Q: The target is the sulfurtransferase complex subunit TusB from Thalassolituus: MILHQILSGKTQTLTDLSTVINPHDGLMLIGDGCYQISNRKLTAMTSNIFARTQDVDCRGLANLAQEIDLKLINDAEWVGLTLRFNKVVSWK

The starting binder is an antibody Fv: VH: QVQLVQSGAEVKKPGSSVKVSCKASGYTFTDYSMSWVRQAPGQGLEYLGYIITRYGFTNYNEKFKGRVTITADKSTSTAYMELSSLRSEDTAVYYCARVDNDNPLTFDIDVWGQGTMVTVSS VL: DVVMTQSPLSLPVTLGQPASISCRSSQSFSSPSRIGGINWFQQRPGQSPRRLIYKASNRASGVPDRFSGSGSGTDFTLKISRVEAEDVGVYYCMQDYYELPTFGQGTKLEIK

In silico complex, binder last:
Amino acid sequence: MILHQILSGKTQTLTDLSTVINPHDGLMLIGDGCYQISNRKLTAMTSNIFARTQDVDCRGLANLAQEIDLKLINDAEWVGLTLRFNKVVSWK
Amino acid sequence: QVQLVQSGAEVKKPGSSVKVSCKASGYTFTDYSMSWVRQAPGQGLEYLGYIITRYGFTNYNEKFKGRVTITADKSTSTAYMELSSLRSEDTAVYYCARVDNDNPLTFDIDVWGQGTMVTVSS
Amino acid sequence: DVVMTQSPLSLPVTLGQPASISCRSSQSFSSPSRIGGINWFQQRPGQSPRRLIYKASNRASGVPDRFSGSGSGTDFTLKISRVEAEDVGVYYCMQDYYELPTFGQGTKLEIK
Repeated sequence: MILHQILSGKTQTLTDLSTVINPHDGLMLIGDGCYQISNRKLTAMTSNIFARTQDVDCRGLANLAQEIDLKLINDAEWVGLTLRFNKVVSWK
Repeated sequence: QVQLVQSGAEVKKPGSSVKVSCKASGYTFTDYSMSWVRQAPGQGLEYLGYIITRYGFTNYNEKFKGRVTITADKSTSTAYMELSSLRSEDTAVYYCARVDNDNPLTFDIDVWGQGTMVTVSS
Repeated sequence: DVVMTQSPLSLPVTLGQPASISCRSSQSFSSPSRIGGINWFQQRPGQSPRRLIYKASNRASGVPDRFSGSGSGTDFTLKISRVEAEDVGVYYCMQDYYELPTFGQGTKLEIK
């Protein structure tokens, strides 16, 4: 299982990810990657979706995040999450 | 053959500290996180925190933050839980519990230690 | 904190009868089978807990098939189809969907 960290809001980023992601993989939205919350491909690729609480809040995305199945996590939880996966890949 | 063997019962005075050990065997110690759970006499289970044994990363229940310290010694395959500033309500059986590693997204407990009774009395 | 509420807290049962234990969470789990969920433990008198059910419905190795788990959202159930004398003890649910895990209060199963 791989944790995919998404740092970009570009539509192409999720298109590229869709070619390699496993449905059991984790997906973590960070920074401008949190704008992917509005992308319909997101929930179609996996149900294991996380987002950094601070990044969601400062972008005004909290209400939109509640409309989909994702977990908001703090920085300590994010560190723990990355340490539990064998492989972490970042998408910029 | 997976075993978690804990240190023996302890009697402590209020204000002191206790350190409980948990020796793991029958598996690769650094492949599994270790949780600590306690049970006061006649009461339910209470989660204290966990350690990712490979890296020493810990996360503690806020109720015990500042009083609990969880550590791991990879060379001896042993986890430790230390609770300081003991009070009578800390009287409980303390368990180490191995986190199942089938799924990095969960904290499921698959193996429990035998428990260590800690009695705090003046 | 996610609060797990069990009912009943005391469950006297006649041998051979079915038993059902409820566990309700204060927060919804979108799916108990995807990212963590509900786990059930049995604690026999004088013993450490042991795993019965993980991810709401999966039996742990060595657990008899008379034990089953189900549920979703906020409501979860452990069922014993025919209670045997060895089933006496306390049963706990635990959520591991959110950090940190939290336990229900326990349900004491006794033979009438």

Where do they meet?

A: With each chain numbered sequentially, VH Ile52, Tyr55 and Phe57 in CDR-H2 gather around Leu83 on a target helix. In CDR-H3, VH Pro104 and Phe107 rest against target Arg84, while Leu105 covers target Asn48, Phe50 and Phe85. VL Tyr97 meets target Lys71, and salt bridges join VL Arg34 to target Asp69 and VL Glu99 to target Arg84. All structures and binding effects here are computed estimates, untested by experiment.

Q: What happens with leucine in place of VH Ile52 and valine in place of VL Arg34?

A: This mutant is predicted to bind far worse than the start. Leucine moves the branch point of a side chain touching target Leu83, and valine cannot form the salt bridge to target Asp69. Either could matter, and there is no reliable pose to consult.

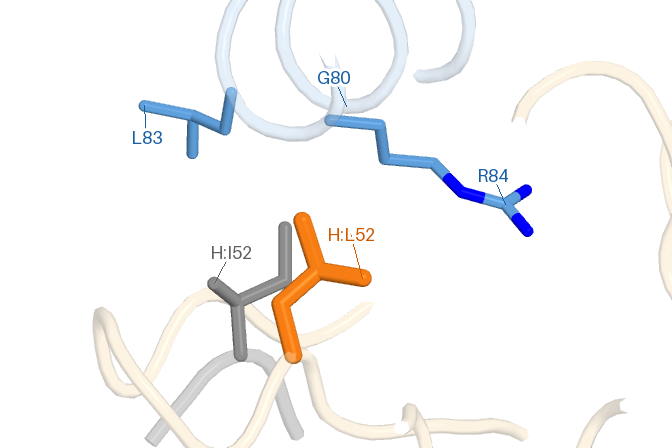
Leucine in place of VH Ile52, with the old side chain gray, the new one orange, and target Gly80, Leu83 and Arg84 blue. Throughout, dashed lines are the polar contacts of just the one model drawn; the text counts only contacts that most of the models share.

Q: And aspartate in place of VH Tyr50, with valine in place of VH Ile52?

A: It comes out far behind the start in the prediction. Tyr50 only grazes target Arg84, but its ring may support the binder's loops, and valine offers target Leu83 less surface. Both ideas are tentative, since the mutant's placement is uncertain.

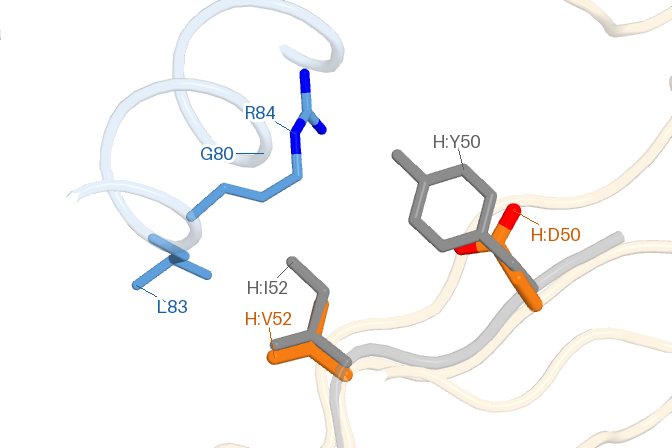
Aspartate in place of VH Tyr50 and valine in place of VH Ile52, laid onto the earlier pose beside target Gly80, Leu83 and Arg84.

Q: What about tyrosine in place of VL Arg34 and lysine in place of VL Tyr97?

A: Expect a weaker binder than the start. The pose is unresolved, but tyrosine lacks the charge to pair with target Asp69, and lysine may be repelled by target Lys71, which Tyr97 lies against.

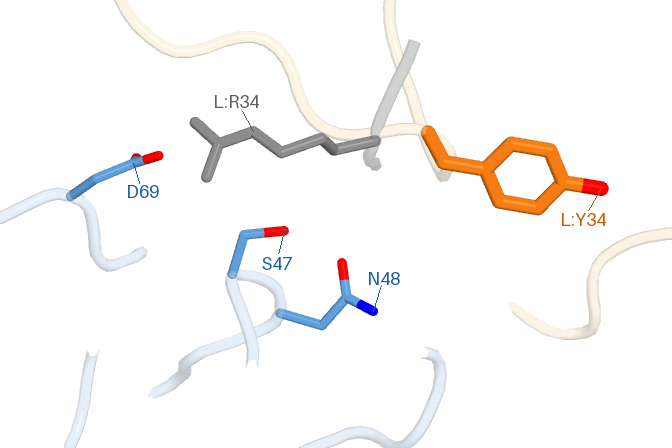
Tyrosine in place of VL Arg34, laid onto the earlier pose near target Ser47, Asn48 and Asp69.

Q: How does tyrosine in place of VL Ile35 fare?

A: It is predicted to bind worse than the start. This CDR-L1 isoleucine has no lasting target contact, whereas tyrosine hydrogen-bonds to the backbone of target Ser47, Ile49 and Asp69 and leans on Asn48, Phe50 and Lys71. Those added contacts leave the decline unexplained.

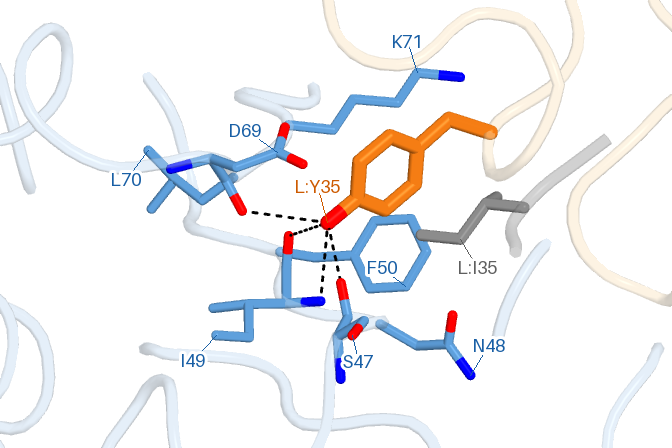
Tyrosine in place of VL Ile35, among target Ser47 to Phe50 and Asp69 to Lys71.

Q: Leucine in place of VH Phe107?

A: The prediction puts it behind the start. Phenylalanine lies against target Arg84, and a flat aromatic ring probably suits arginine better than leucine does, though the mutant cannot be placed with confidence.

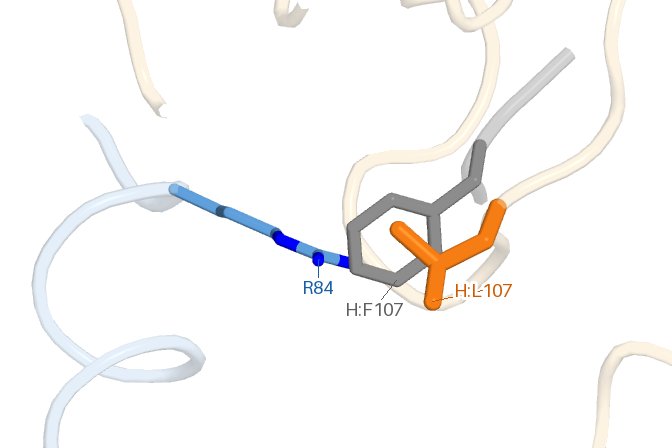
Leucine in place of VH Phe107, beside target Arg84.

Q: What does serine in place of VL Asp96 do?

A: It is predicted to bind better and becomes the best design so far. Neither residue at this CDR-L3 position holds a target contact, but the pose shifts. VH Leu105 leaves target Phe85 for packing and a backbone hydrogen bond with target Lys71, while VH Pro104 trades packing against target Met1 and Arg84 for Asn48. Removing the charge may let the loops settle differently.

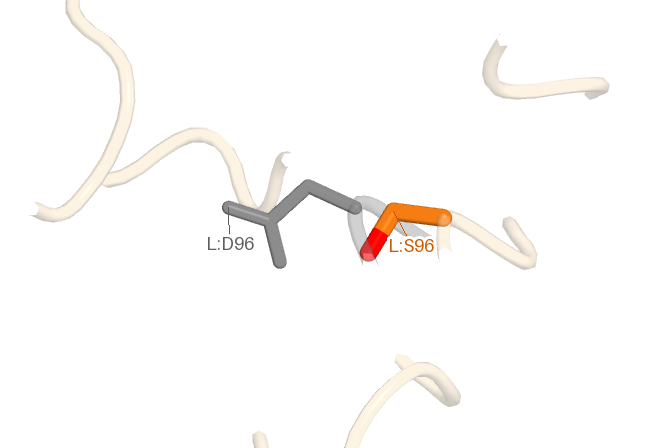
Serine in place of VL Asp96, with no target residue close enough to show.

Q: Keeping VL Ser96, what about asparagine in place of VH Arg54 and tryptophan in place of VH Thr106?

A: This pair comes out behind the best design so far in the prediction. Position 54 loses a glancing contact with target Asn86, and position 106 keeps its backbone hydrogen bond to target Arg84. Such small differences explain little, though the lost charge or added bulk could contribute.

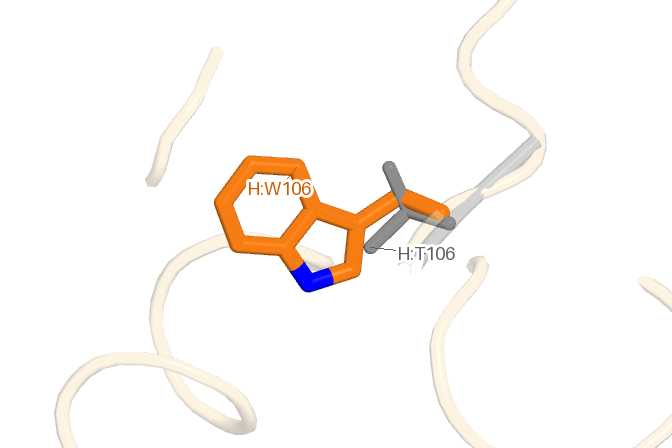
Tryptophan in place of VH Thr106, with no target residue near enough to draw.

Q: And valine in place of VH Leu105?

A: It is expected to be a weaker binder than the best design so far. Valine retains target Asn48 and Phe50 and picks up Phe85, but loses both interactions with Lys71. VL Ser33 also loses its hydrogen bonding to target Asp69. Leucine's extra reach seems to help seat the binder.

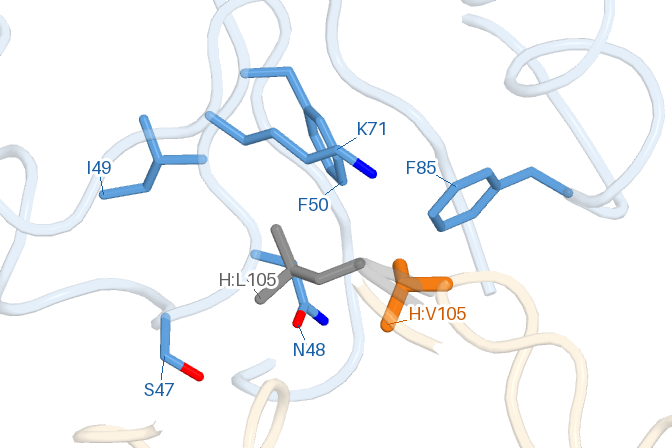
Valine in place of VH Leu105, with target Asn48, Phe50, Lys71 and Phe85.

Q: What of phenylalanine in place of VL Tyr97?

A: Binding is predicted to be worse than for the best design so far. The packing and backbone hydrogen bond with target Lys71 survive, and VL Ser31 gains packing against target Asp69. The tyrosine hydroxyl appears useful for a reason the contacts do not reveal.

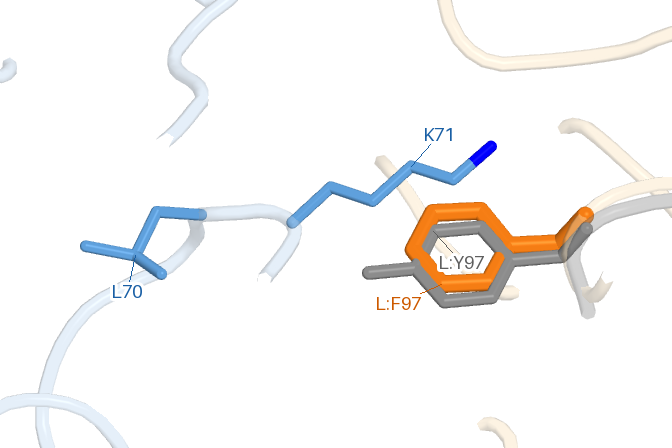
Phenylalanine in place of VL Tyr97, beside target Leu70 and Lys71.

Q: Suppose that same substitution comes with threonine in place of VL Ser31?

A: The mutant also trails the best design so far in the prediction. Threonine keeps serine's hydrogen bond to target Asp69 and adds packing there, while phenylalanine still holds target Lys71. The extra methyl group apparently does not offset the missing hydroxyl.

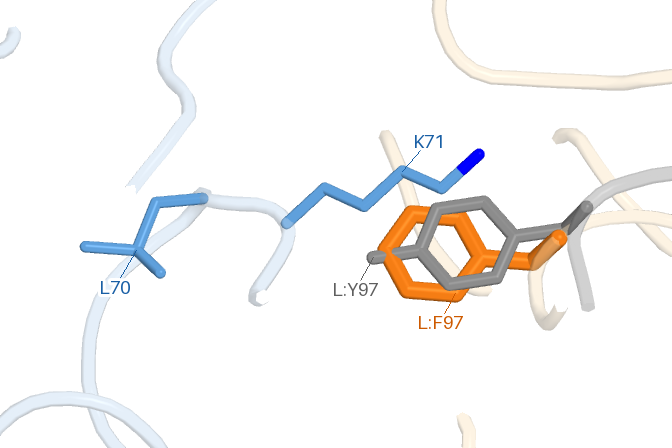
Phenylalanine in place of VL Tyr97 in the double mutant, with target Leu70 and Lys71.

Q: How about isoleucine in place of VH Thr106 and asparagine in place of VL Arg34?

A: A far weaker binder is expected. In the best design so far, Thr106 makes a backbone hydrogen bond to target Arg84, and Arg34 no longer has a steady target partner. The mutant has no dependable pose, so the cause remains open.

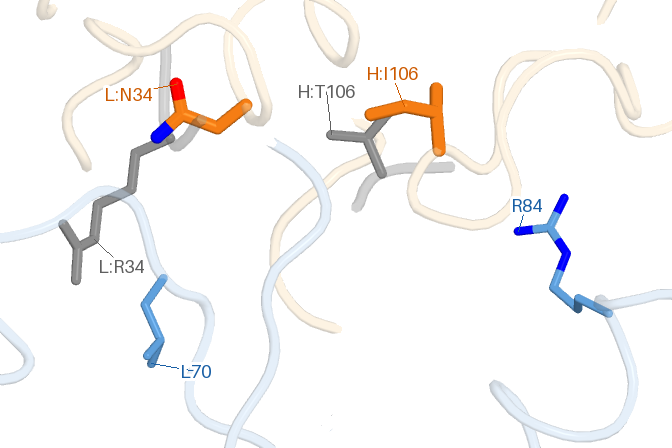
Isoleucine in place of VH Thr106 and asparagine in place of VL Asn34's predecessor, Arg34, with target Leu70 and Arg84.

Q: Proline in place of VH Thr53?

A: It comes out ahead in the prediction and joins VL Ser96 in the best design so far. Neither threonine nor proline makes a persistent target contact. Proline restricts the backbone, so it may steady the CDR-H2 loop that presents Ile52, Tyr55 and Phe57 to target Leu83.

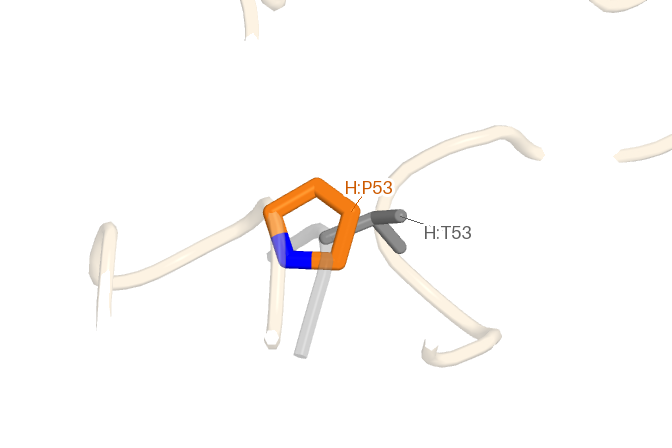
Proline in place of VH Thr53, with no target residue close enough to show.

Q: With VH Pro53 present, how does valine in place of VH Leu105 fare?

A: It is predicted to bind far worse than the best design so far. Valine again touches target Asn48 and Phe50 but gives up the packing and backbone hydrogen bond with Lys71, which supports the idea that it is too short.

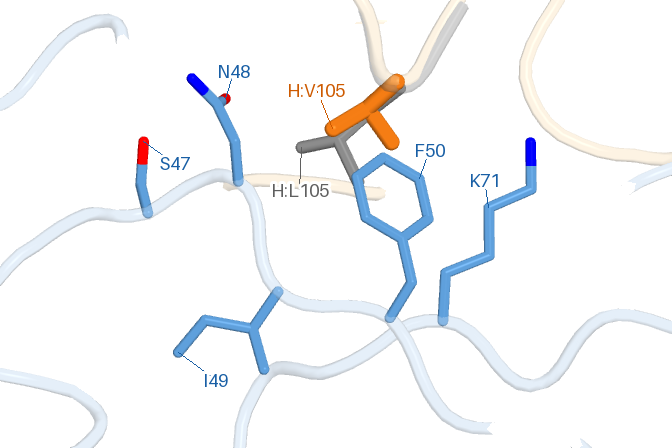
Valine in place of VH Leu105, with target Ser47 to Phe50 and Lys71.

Q: And valine in place of VH Leu105 together with leucine in place of VH Phe107?

A: The prediction leaves it far behind the best design so far. The pose shifts, valine exchanges target Lys71 for Phe85, and VL Ser33 hydrogen-bonds to target Ser47 instead of Asp69. VH Leu107 still touches target Arg84. Each substitution is unfavorable alone, so both may contribute.

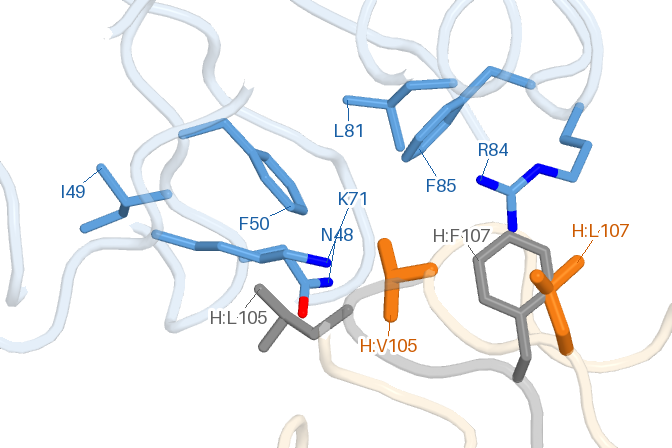
Valine in place of VH Leu105 and leucine in place of VH Phe107, with target Asn48, Phe50, Lys71, Arg84 and Phe85.

Q: What about isoleucine in place of VH Val99 and threonine in place of VH Asp100?

A: This mutant is expected to be a far stronger binder, and both substitutions enter the best design so far. These CDR-H3 positions only brush target Arg84, before and after, so direct contacts do not explain the gain. A larger hydrophobic side chain or the loss of a charge might favor the loop's bound shape, but their effects cannot be separated.

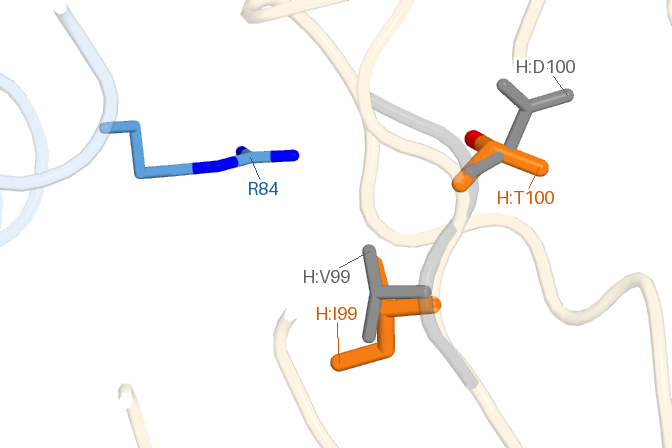
Isoleucine in place of VH Val99 and threonine in place of VH Asp100, near target Arg84.

Q: And lysine in place of VL Pro32?

A: It is predicted to bind far worse than the best design so far. Both residues merely skim target Asp69, and lysine forms no salt bridge despite its opposite charge. Proline may hold CDR-L1 in shape for the neighboring serines to engage that aspartate.

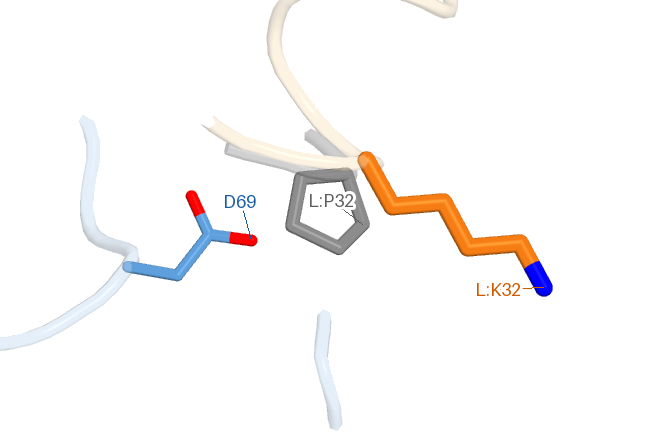
Lysine in place of VL Pro32, near target Asp69.

Q: Which design is best overall?

A: The one with VH Pro53, Ile99 and Thr100 and VL Ser96, which has a confidently modeled interface and is predicted to bind far better than the start: VH: QVQLVQSGAEVKKPGSSVKVSCKASGYTFTDYSMSWVRQAPGQGLEYLGYIIPRYGFTNYNEKFKGRVTITADKSTSTAYMELSSLRSEDTAVYYCARITNDNPLTFDIDVWGQGTMVTVSS VL: DVVMTQSPLSLPVTLGQPASISCRSSQSFSSPSRIGGINWFQQRPGQSPRRLIYKASNRASGVPDRFSGSGSGTDFTLKISRVEAEDVGVYYCMQSYYELPTFGQGTKLEIK

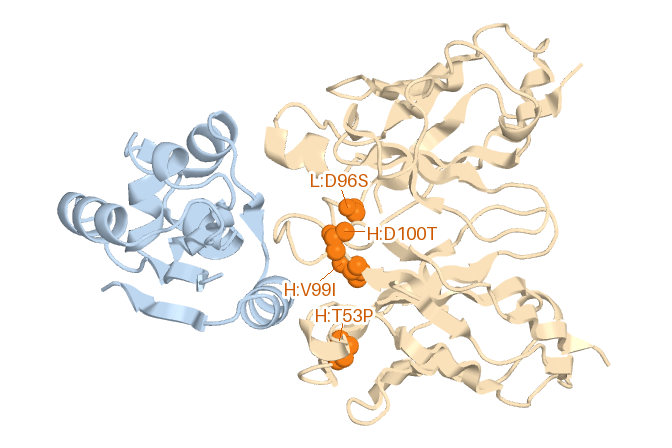
The whole final complex, with the target pale blue, the binder pale orange and side chains that differ from the start as orange spheres.

Q: What does this target want from a binder?

A: The predictions favor hydrophobic and aromatic side chains at VH Ile52, Tyr55 and Phe57 around target Leu83. Target Arg84 takes an aromatic ring at VH Phe107 and backbone hydrogen bonds from VH Pro104 and Thr106. VH Leu105 supplies the reach to span target Asn48, Phe50 and Lys71, with VL Tyr97 also against Lys71, while small, polar VL Ser31 and Ser33 hydrogen-bond to target Asp69.

They disfavor shortening VH Leu105, removing the VH Phe107 ring or VL Tyr97 hydroxyl, and putting tyrosine at VL position 35 or lysine at VL position 32. The favored substitutions lie at positions with little or no target contact, which suggests keeping the contact residues and refining the loops that support them.